The target is a type II toxin-antitoxin system RelE/ParE family toxin from Duganella.

Target sequence: MTWHPDALADVARLHQFLSQSSPAAARRGAAAIIKAANKIIRTPHLGTPCAEFREWPAKFGKRAYVLRYFILDNGDVLITRVWHSREQKPI

Starting nanobody, numbered sequentially along the chain: QVQLQESGGGLVQPGGSLRLSCAASGSVFSLNLMGWYRQAPGKQRELVAAINSDGGTKYADSVKGRFTISRDNAKNTVYLQMNSLKPEDTAVYYCTAIDLSSGDFYWGQGTQVTVSS

Here is the predicted structure of the unmutated complex.
């Protein structure tokens, strides 16, 4: 599993946003994203197809983060974007 | 724990160049992302550039073609070469690092960059 720099930058932005009000919530949010990424590796075809990529919700409280990923030709997963369900979906 | 130390900030004229450095020390074995954010007075902190452990890069649109991020994994150090500096680049520049294996996020104390005639 590989993280695109866009996805890592997304995770940093999301973590910084929560850290302003709750460092503990920010840590739990990061853990939720990592847990979802580990589930994607196990069953990557279960994510919702969306054009040429797939999307997977990472449940976090009453809302979710969403992970966007590709399944590469060799079967590896590339995580390309992460956003909160209340945010505008990235392109 | 990881500690981040920025250096290389300062005062420069428009059109000038600066090189920022950020050295990571401590338990640095699994840093998946290193990068730079900046914050101007009265504005939110924004991404400038990021580099992953494989050398993949991302830049803010406002700095593409002028700034270059690079990484020395042996030294756990990230660099930001800033060319063609403009007054709107004036900000405190913060180094950041992410260890996704632990879920830990690290921020430096910041280094001031001022671009003024």
């Amino acid at each position: 599993m590989t993280w695109h720099p866009d996805a890592l930058a997304d995770v940093a932005r999301l973590h910084q946003f929560l850290s302003q009000s709750s460092p503990a919530a920010a840590r739990r949010g990061a853990a939720a994203i990592i847990k979802a990424a580990n589930k994607i590796i196990r069953t990557p075809h279960l994510g919702t197809p969306c054009a040429e990529f797939r999307e997977w919700p990472a449940k976090f409280g009453k809302r979710a983060y969403v992970l966007r990923y590709f399944i590469l030709d060799n079967g590896d997963v590339l995580i390309t974007r992460v956003w909160h369900s209340r945010e505008q979906k990235p392109i | 724990q990881v500690q981040l130390q920025e250096s290389g900030g300062g005062l420069v004229q428009p059109g000038g160049s600066l090189r920022l450095s950020c050295a990571a020390s401590g338990s640095v074995f699994s840093l998946n992302l290193m990068g730079w954010y900046r914050q101007a007075p009265g504005k939110q902190r924004e991404l400038v550039a990021a580099i992953n452990s494989d050398g993949g890069t991302k830049y803010a649109d406002s700095v593409k073609g002028r700034f270059t991020i690079s990484r020395d994994n042996a030294k756990n150090t990230v660099y930001l070469q800033m060319n063609s500096l403009k007054p709107e680049d004036t900000a405190v520049y913060y180094c950041t690092a992410i260890d996704l294996s632990s879920g830990d996020f690290y921020w430096g104390q910041g280094t001031q960059v001022t671009v003024s005639s």

All structures and binding effects here are model predictions, and experiments might show something different.

## Trial 1: Positions 98 and 105

The CDR3 swaps I98→L and F105→L are predicted to boost binding greatly. Position 98 moves from target A12 to L8 and V11, while position 105 keeps A12 and H15 and trades V11 for Q16. Nearby, binder G103 gains a backbone hydrogen bond to target H15, and binder D104 a salt bridge with target R27. The leucines may let the loop settle better against the helical surface, and both enter the running best.

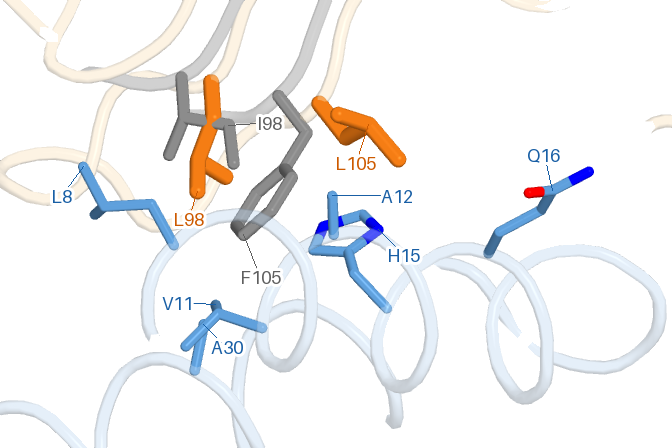
I98→L and F105→L near target L8, V11, A12, H15 and Q16, with old side chains gray, new ones orange and target residues blue. The close-ups each come from a single predicted structure, whose polar contacts are dashed; the description keeps to bonds found in a majority of the models.

## Trial 2: Position 57

T57→A, in CDR2, is predicted to improve binding. Either residue only grazes target P5, so local contacts don't explain the gain, although binder Y37 picks up a hydrogen bond to target Q16. The alanine carries forward.

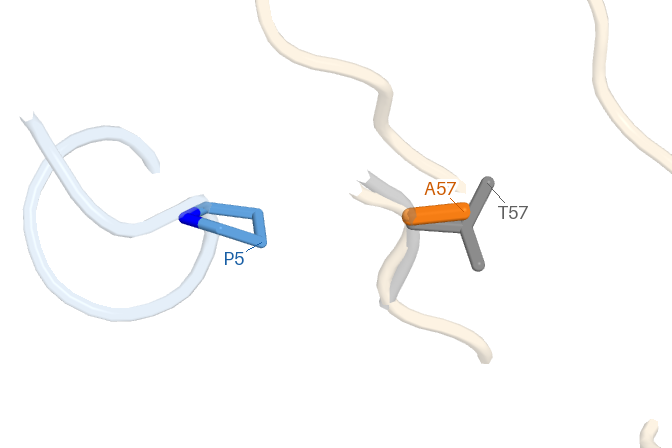
T57→A beside target P5.

## Trial 3: Positions 102 and 103

Together, S102→T and G103→Y are predicted to boost binding. T102 brushes target R27, where serine had no lasting contact. Y103 keeps the backbone hydrogen bond to target H15 and lays its ring against R27, A30, A31 and I34, a largely nonpolar patch suited to an aromatic side chain. Binder Y37 loses its hydrogen bond, but both swaps join the running best.

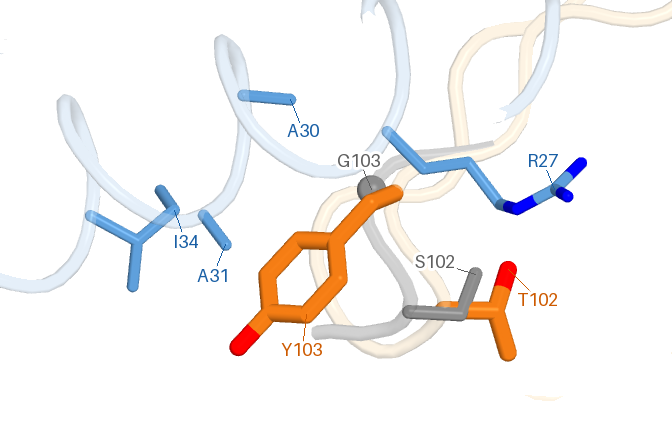
S102→T and G103→Y with target R27, A30, A31 and I34.

## Trial 4: Position 52

N52→T is predicted to leave binding about the same. Asparagine's hydrogen bond to the backbone of target W3 gives way to packing on P5 and L8, while binder N32 and L100 lose touch with L8. These changes may cancel out, and N52 stays.

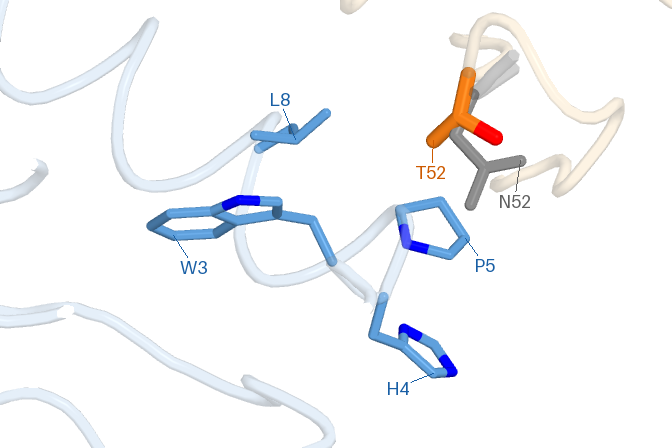
N52→T near target W3, P5 and L8.

## Trial 5: Positions 33 and 56

L33→K with G56→T is predicted to impair binding severely. In the running best, L33 rests on target L8 and G56 skims P5, but the variant has no reliable modelled placement. A charge beside nonpolar L8 could be costly, though either swap may be responsible.

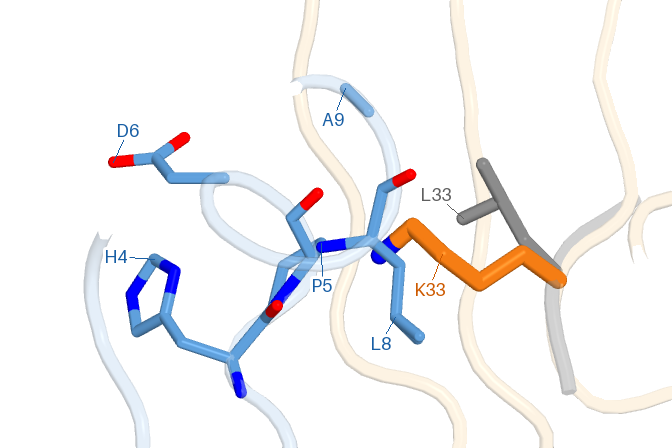
L33→K overlaid on the earlier pose, near target P5, L8 and A9.

## Trial 6: Positions 33 and 57

Combining L33→I and A57→R is predicted to diminish binding sharply. The complex cannot be modelled with confidence. Isoleucine changes the shape offered to target L8, and arginine adds bulk and charge near P5, but their effects can't be separated.

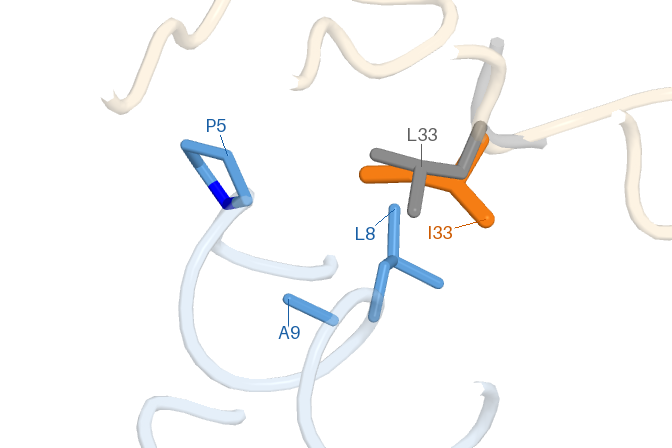
L33→I superimposed on the earlier pose, with target P5, L8 and A9.

## Trial 7: Positions 56 and 103

G56→K and Y103→N are predicted to impair binding heavily. No dependable pose emerges. Small, polar asparagine seems a poor substitute for the ring covering target A30, A31 and I34, and lysine near P5 may add to the cost.

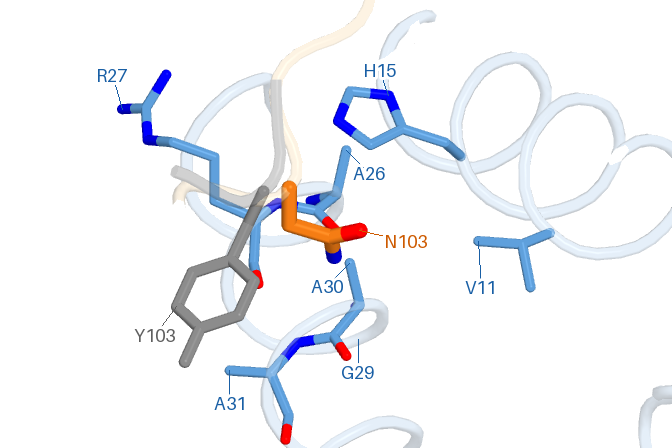
Y103→N placed on the earlier pose, near target H15, R27, A30 and A31.

## Trial 8: Position 103

On its own, Y103→E is predicted to diminish binding greatly. Glutamate still touches target A31 and I34 and forms a salt bridge with K35, but gives up R27, A30 and the backbone hydrogen bond to H15. Binder N32 and L100 also leave target L8, and binder L105 leaves Q16. The new charge pair apparently cannot repay those losses.

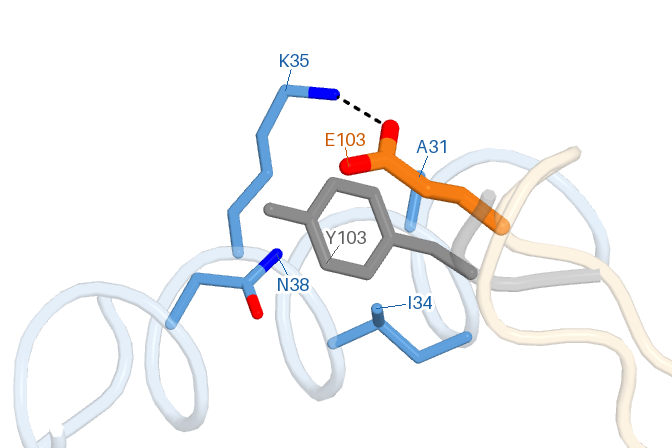
Y103→E with target A31, I34 and K35, the old binder overlaid on the new pose.

## Trial 9: Position 103

The swap Y103→G is predicted to impair binding. The backbone hydrogen bond to target H15 survives, but the packing on R27, A30, A31 and I34 disappears. Since binder T102 is still present, this suggests the tyrosine ring contributes in its own right.

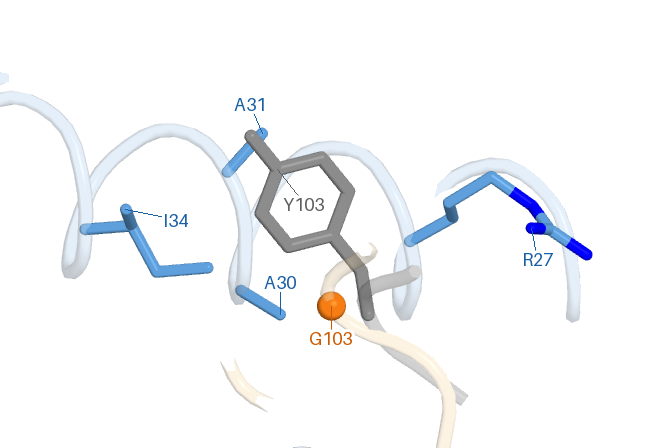
Y103→G beside target R27, A30, A31 and I34.

## Trial 10: Positions 100 and 104

Pairing L100→H with D104→K is predicted to diminish binding steeply. The variant's placement is uncertain. Histidine brings polarity where leucine met target W3, L8 and I34, and lysine replaces the partner of target R27 with a like charge. Either could plausibly disrupt the interface.

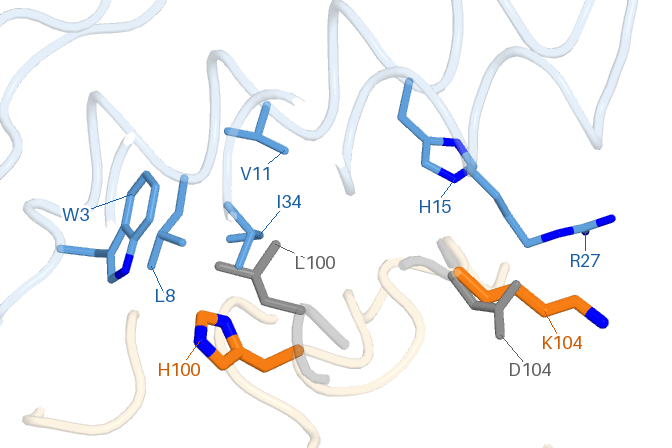
L100→H and D104→K overlaid on the earlier pose, with target W3, L8, R27 and I34.

## Trial 11: Positions 33 and 54

L33→G plus D54→P is predicted to impair binding by a wide margin. Glycine hardly reaches target L8, and binder N32 and L100 lose that residue too. Position 54 only grazes target T2 before and after. Lost packing around L8 is a likely cause, though proline could also constrain CDR2.

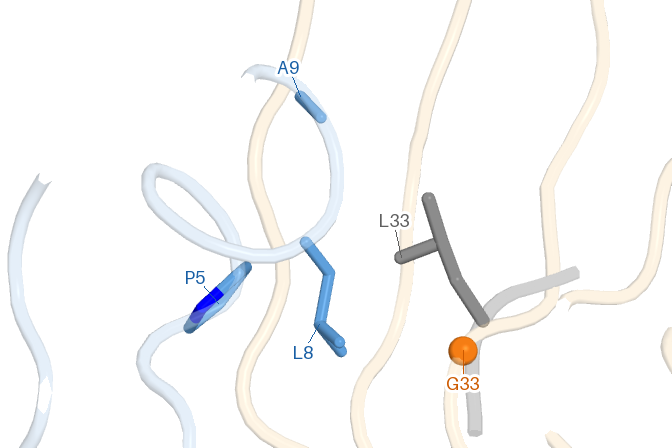
L33→G near target P5, L8 and A9.

## Trial 12: Positions 32 and 33

The CDR1 swaps N32→S and L33→E are predicted to diminish binding drastically. Both original residues lean on target L8, and without them no convincing pose is found. Shortening one and charging the other probably suits this nonpolar spot poorly.

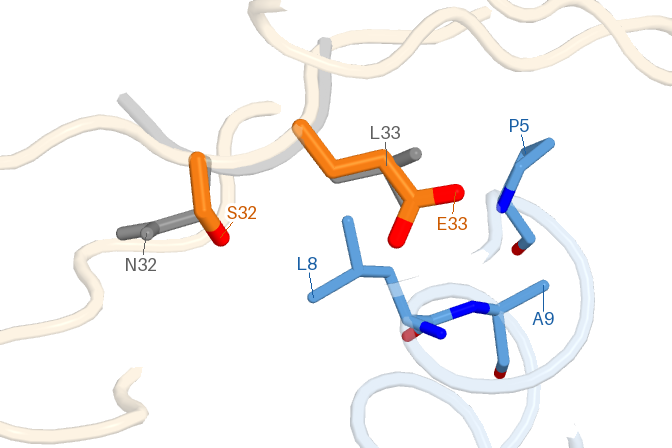
N32→S and L33→E set on the earlier pose, near target P5, L8 and A9.

## Trial 13: Positions 98 and 103

Together, L98→I and Y103→E are predicted to impair binding greatly. The binder shifts, and I98 reaches target L8 and I34 as well as V11, which is all L98 holds in the running best. E103 touches target I34 and K35 and hydrogen-bonds to N38, abandoning H15, R27, A30 and A31. Glutamate was already costly alone, so isoleucine's share is unclear.

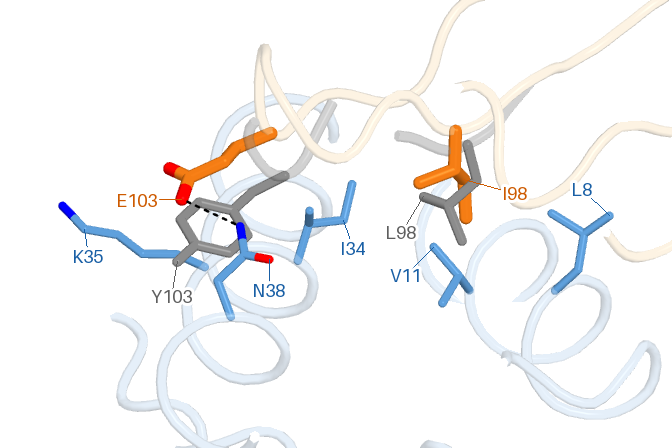
L98→I and Y103→E with target L8, V11, I34, K35 and N38, the old binder overlaid on the new pose.

## Trial 14: Position 33

L33→Y is predicted to diminish binding strongly. Tyrosine keeps target L8 and extends to A9 and A12, while binder N32 loses L8. Touching more of the target doesn't help here, perhaps because the ring crowds a space that leucine fits.

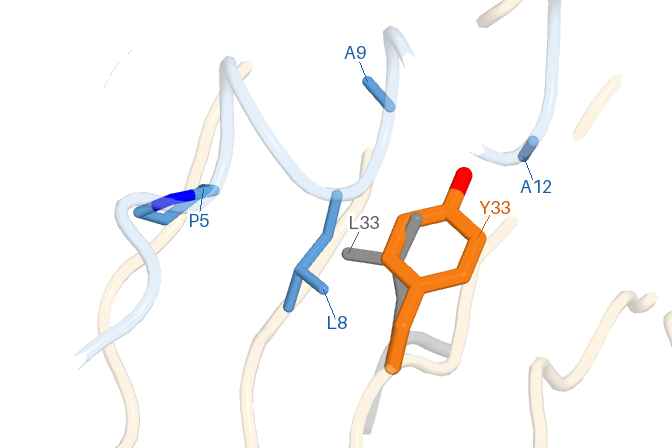
L33→Y against target L8, A9 and A12.

## Trial 15: Positions 98 and 103

With L98→F and Y103→W, the swaps are predicted to impair binding. F98 stays on target V11, but the pose shifts. W103 meets target W3, V11, A30 and I33 and lacks the hydrogen bond to H15, while binder K58 leaves target A9. The larger rings may force a less favorable seating.

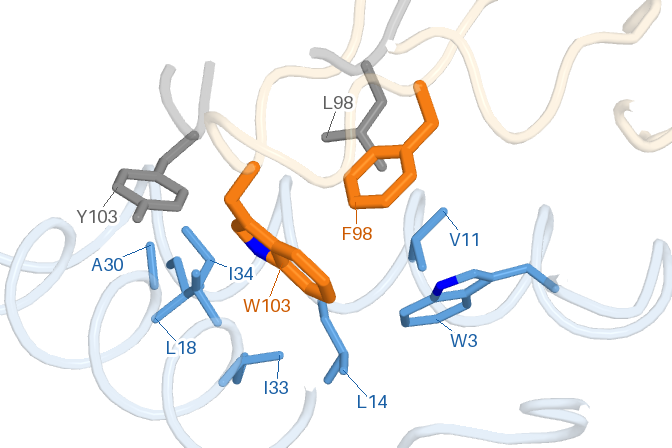
L98→F and Y103→W with target W3, V11, A30 and I33.

## Trial 16: Position 104

D104→P is predicted to diminish binding considerably. The salt bridge with target R27 vanishes, and proline makes no stable contact in its place. Binder Y103 also loses target A31, and binder L105 loses H15. Both the missing charge and a stiffer backbone could matter.

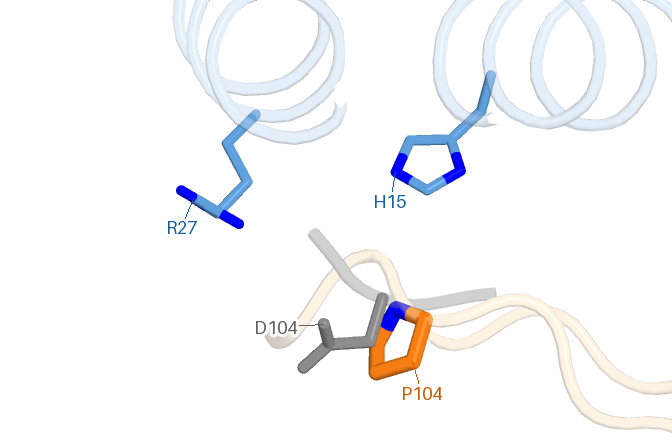
D104→P near target H15 and R27.

## Trial 17: Positions 103 and 105

Y103→G combined with L105→F is predicted to impair binding severely. Glycine only skims target R27, A30 and I34, without the hydrogen bond to H15. Phenylalanine keeps target A12 and H15 but misses Q16. The drop exceeds that of Y103→G alone, suggesting that leucine is the better fit at 105.

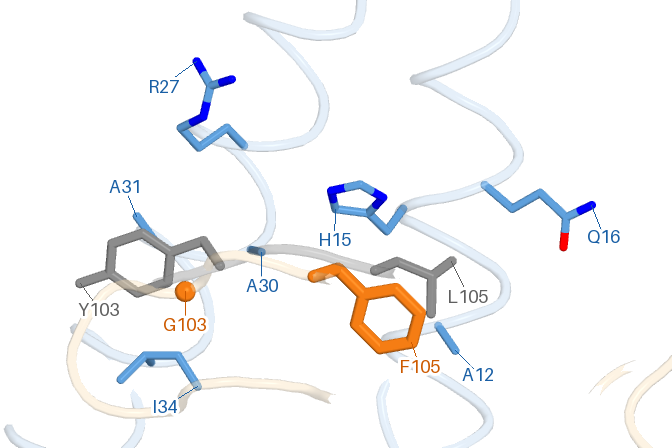
Y103→G and L105→F with target A12, H15, Q16, R27, A30 and I34.

## Trial 18: Positions 57 and 98

A57→L and L98→A are predicted to diminish binding greatly. The model cannot place this variant reliably. Alanine may be too short to reach target V11, or leucine awkward near P5.

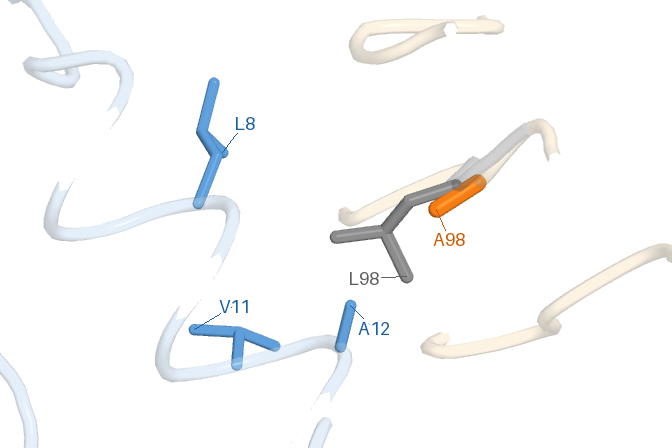
L98→A superimposed on the earlier pose, near target L8, V11 and A12.

## Trial 19: Positions 52 and 103

N52→F with Y103→E is predicted to impair binding sharply. The pose is again uncertain. Phenylalanine's side chain cannot hydrogen-bond to the backbone of target W3 as asparagine does, but glutamate at 103 could account for the decline by itself.

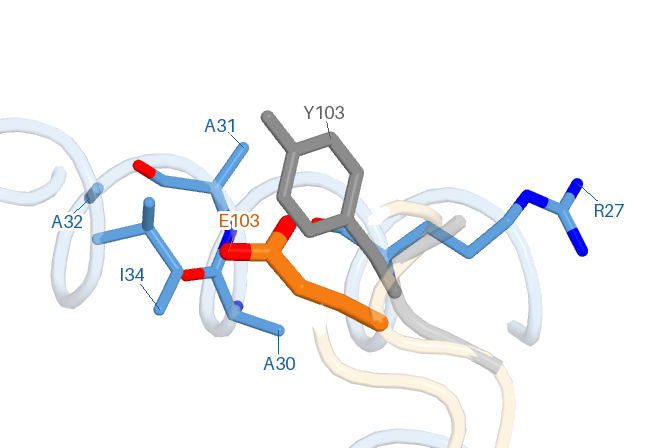
Y103→E overlaid on the earlier pose, near target R27, A30, A31 and I34.

## What this target wants

The best design overall comes from trial 3 and carries T57→A, I98→L, S102→T, G103→Y and F105→L. Its interface is modelled with confidence, and it is predicted to bind far better than the starting nanobody.

Final sequence: QVQLQESGGGLVQPGGSLRLSCAASGSVFSLNLMGWYRQAPGKQRELVAAINSDGGAKYADSVKGRFTISRDNAKNTVYLQMNSLKPEDTAVYYCTALDLSTYDLYWGQGTQVTVSS

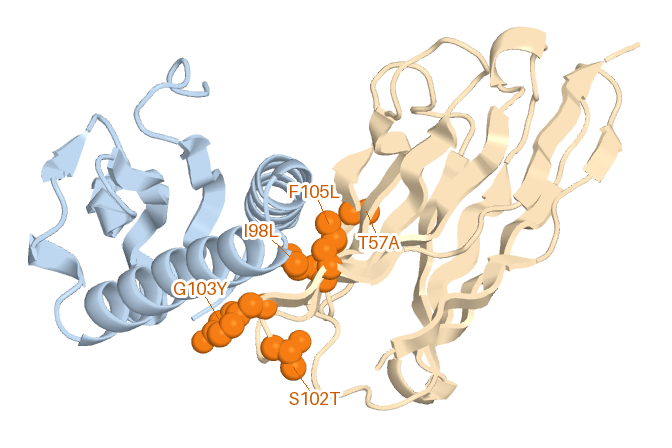
The final complex, with the target pale blue, the binder pale orange and side chains that differ from the start as orange spheres.

The predictions favor medium-sized nonpolar side chains on the target's helical face: binder L33 on L8, L98 on V11, L100 on W3, L8 and I34, and L105 on A12, H15 and Q16. Of these, 98 and 100 were only changed alongside other positions, so their preferences are less certain. At 103, tyrosine leads everything tried, covering target R27, A30, A31 and I34 while its backbone bonds to H15. Aspartate at 104 supplies an acidic partner for target R27.

Around this core, binder N32 touches target L8, K58 pairs with target D6, and W107 rests on target Q16. Position 52 accepts asparagine or threonine, and alanine is favored over threonine at 57.

The predictions argue against a bulky ring at 33, glutamate or glycine at 103, and proline at 104. Paired swaps also caution, less firmly, against charges near target L8 and larger aromatics in CDR3.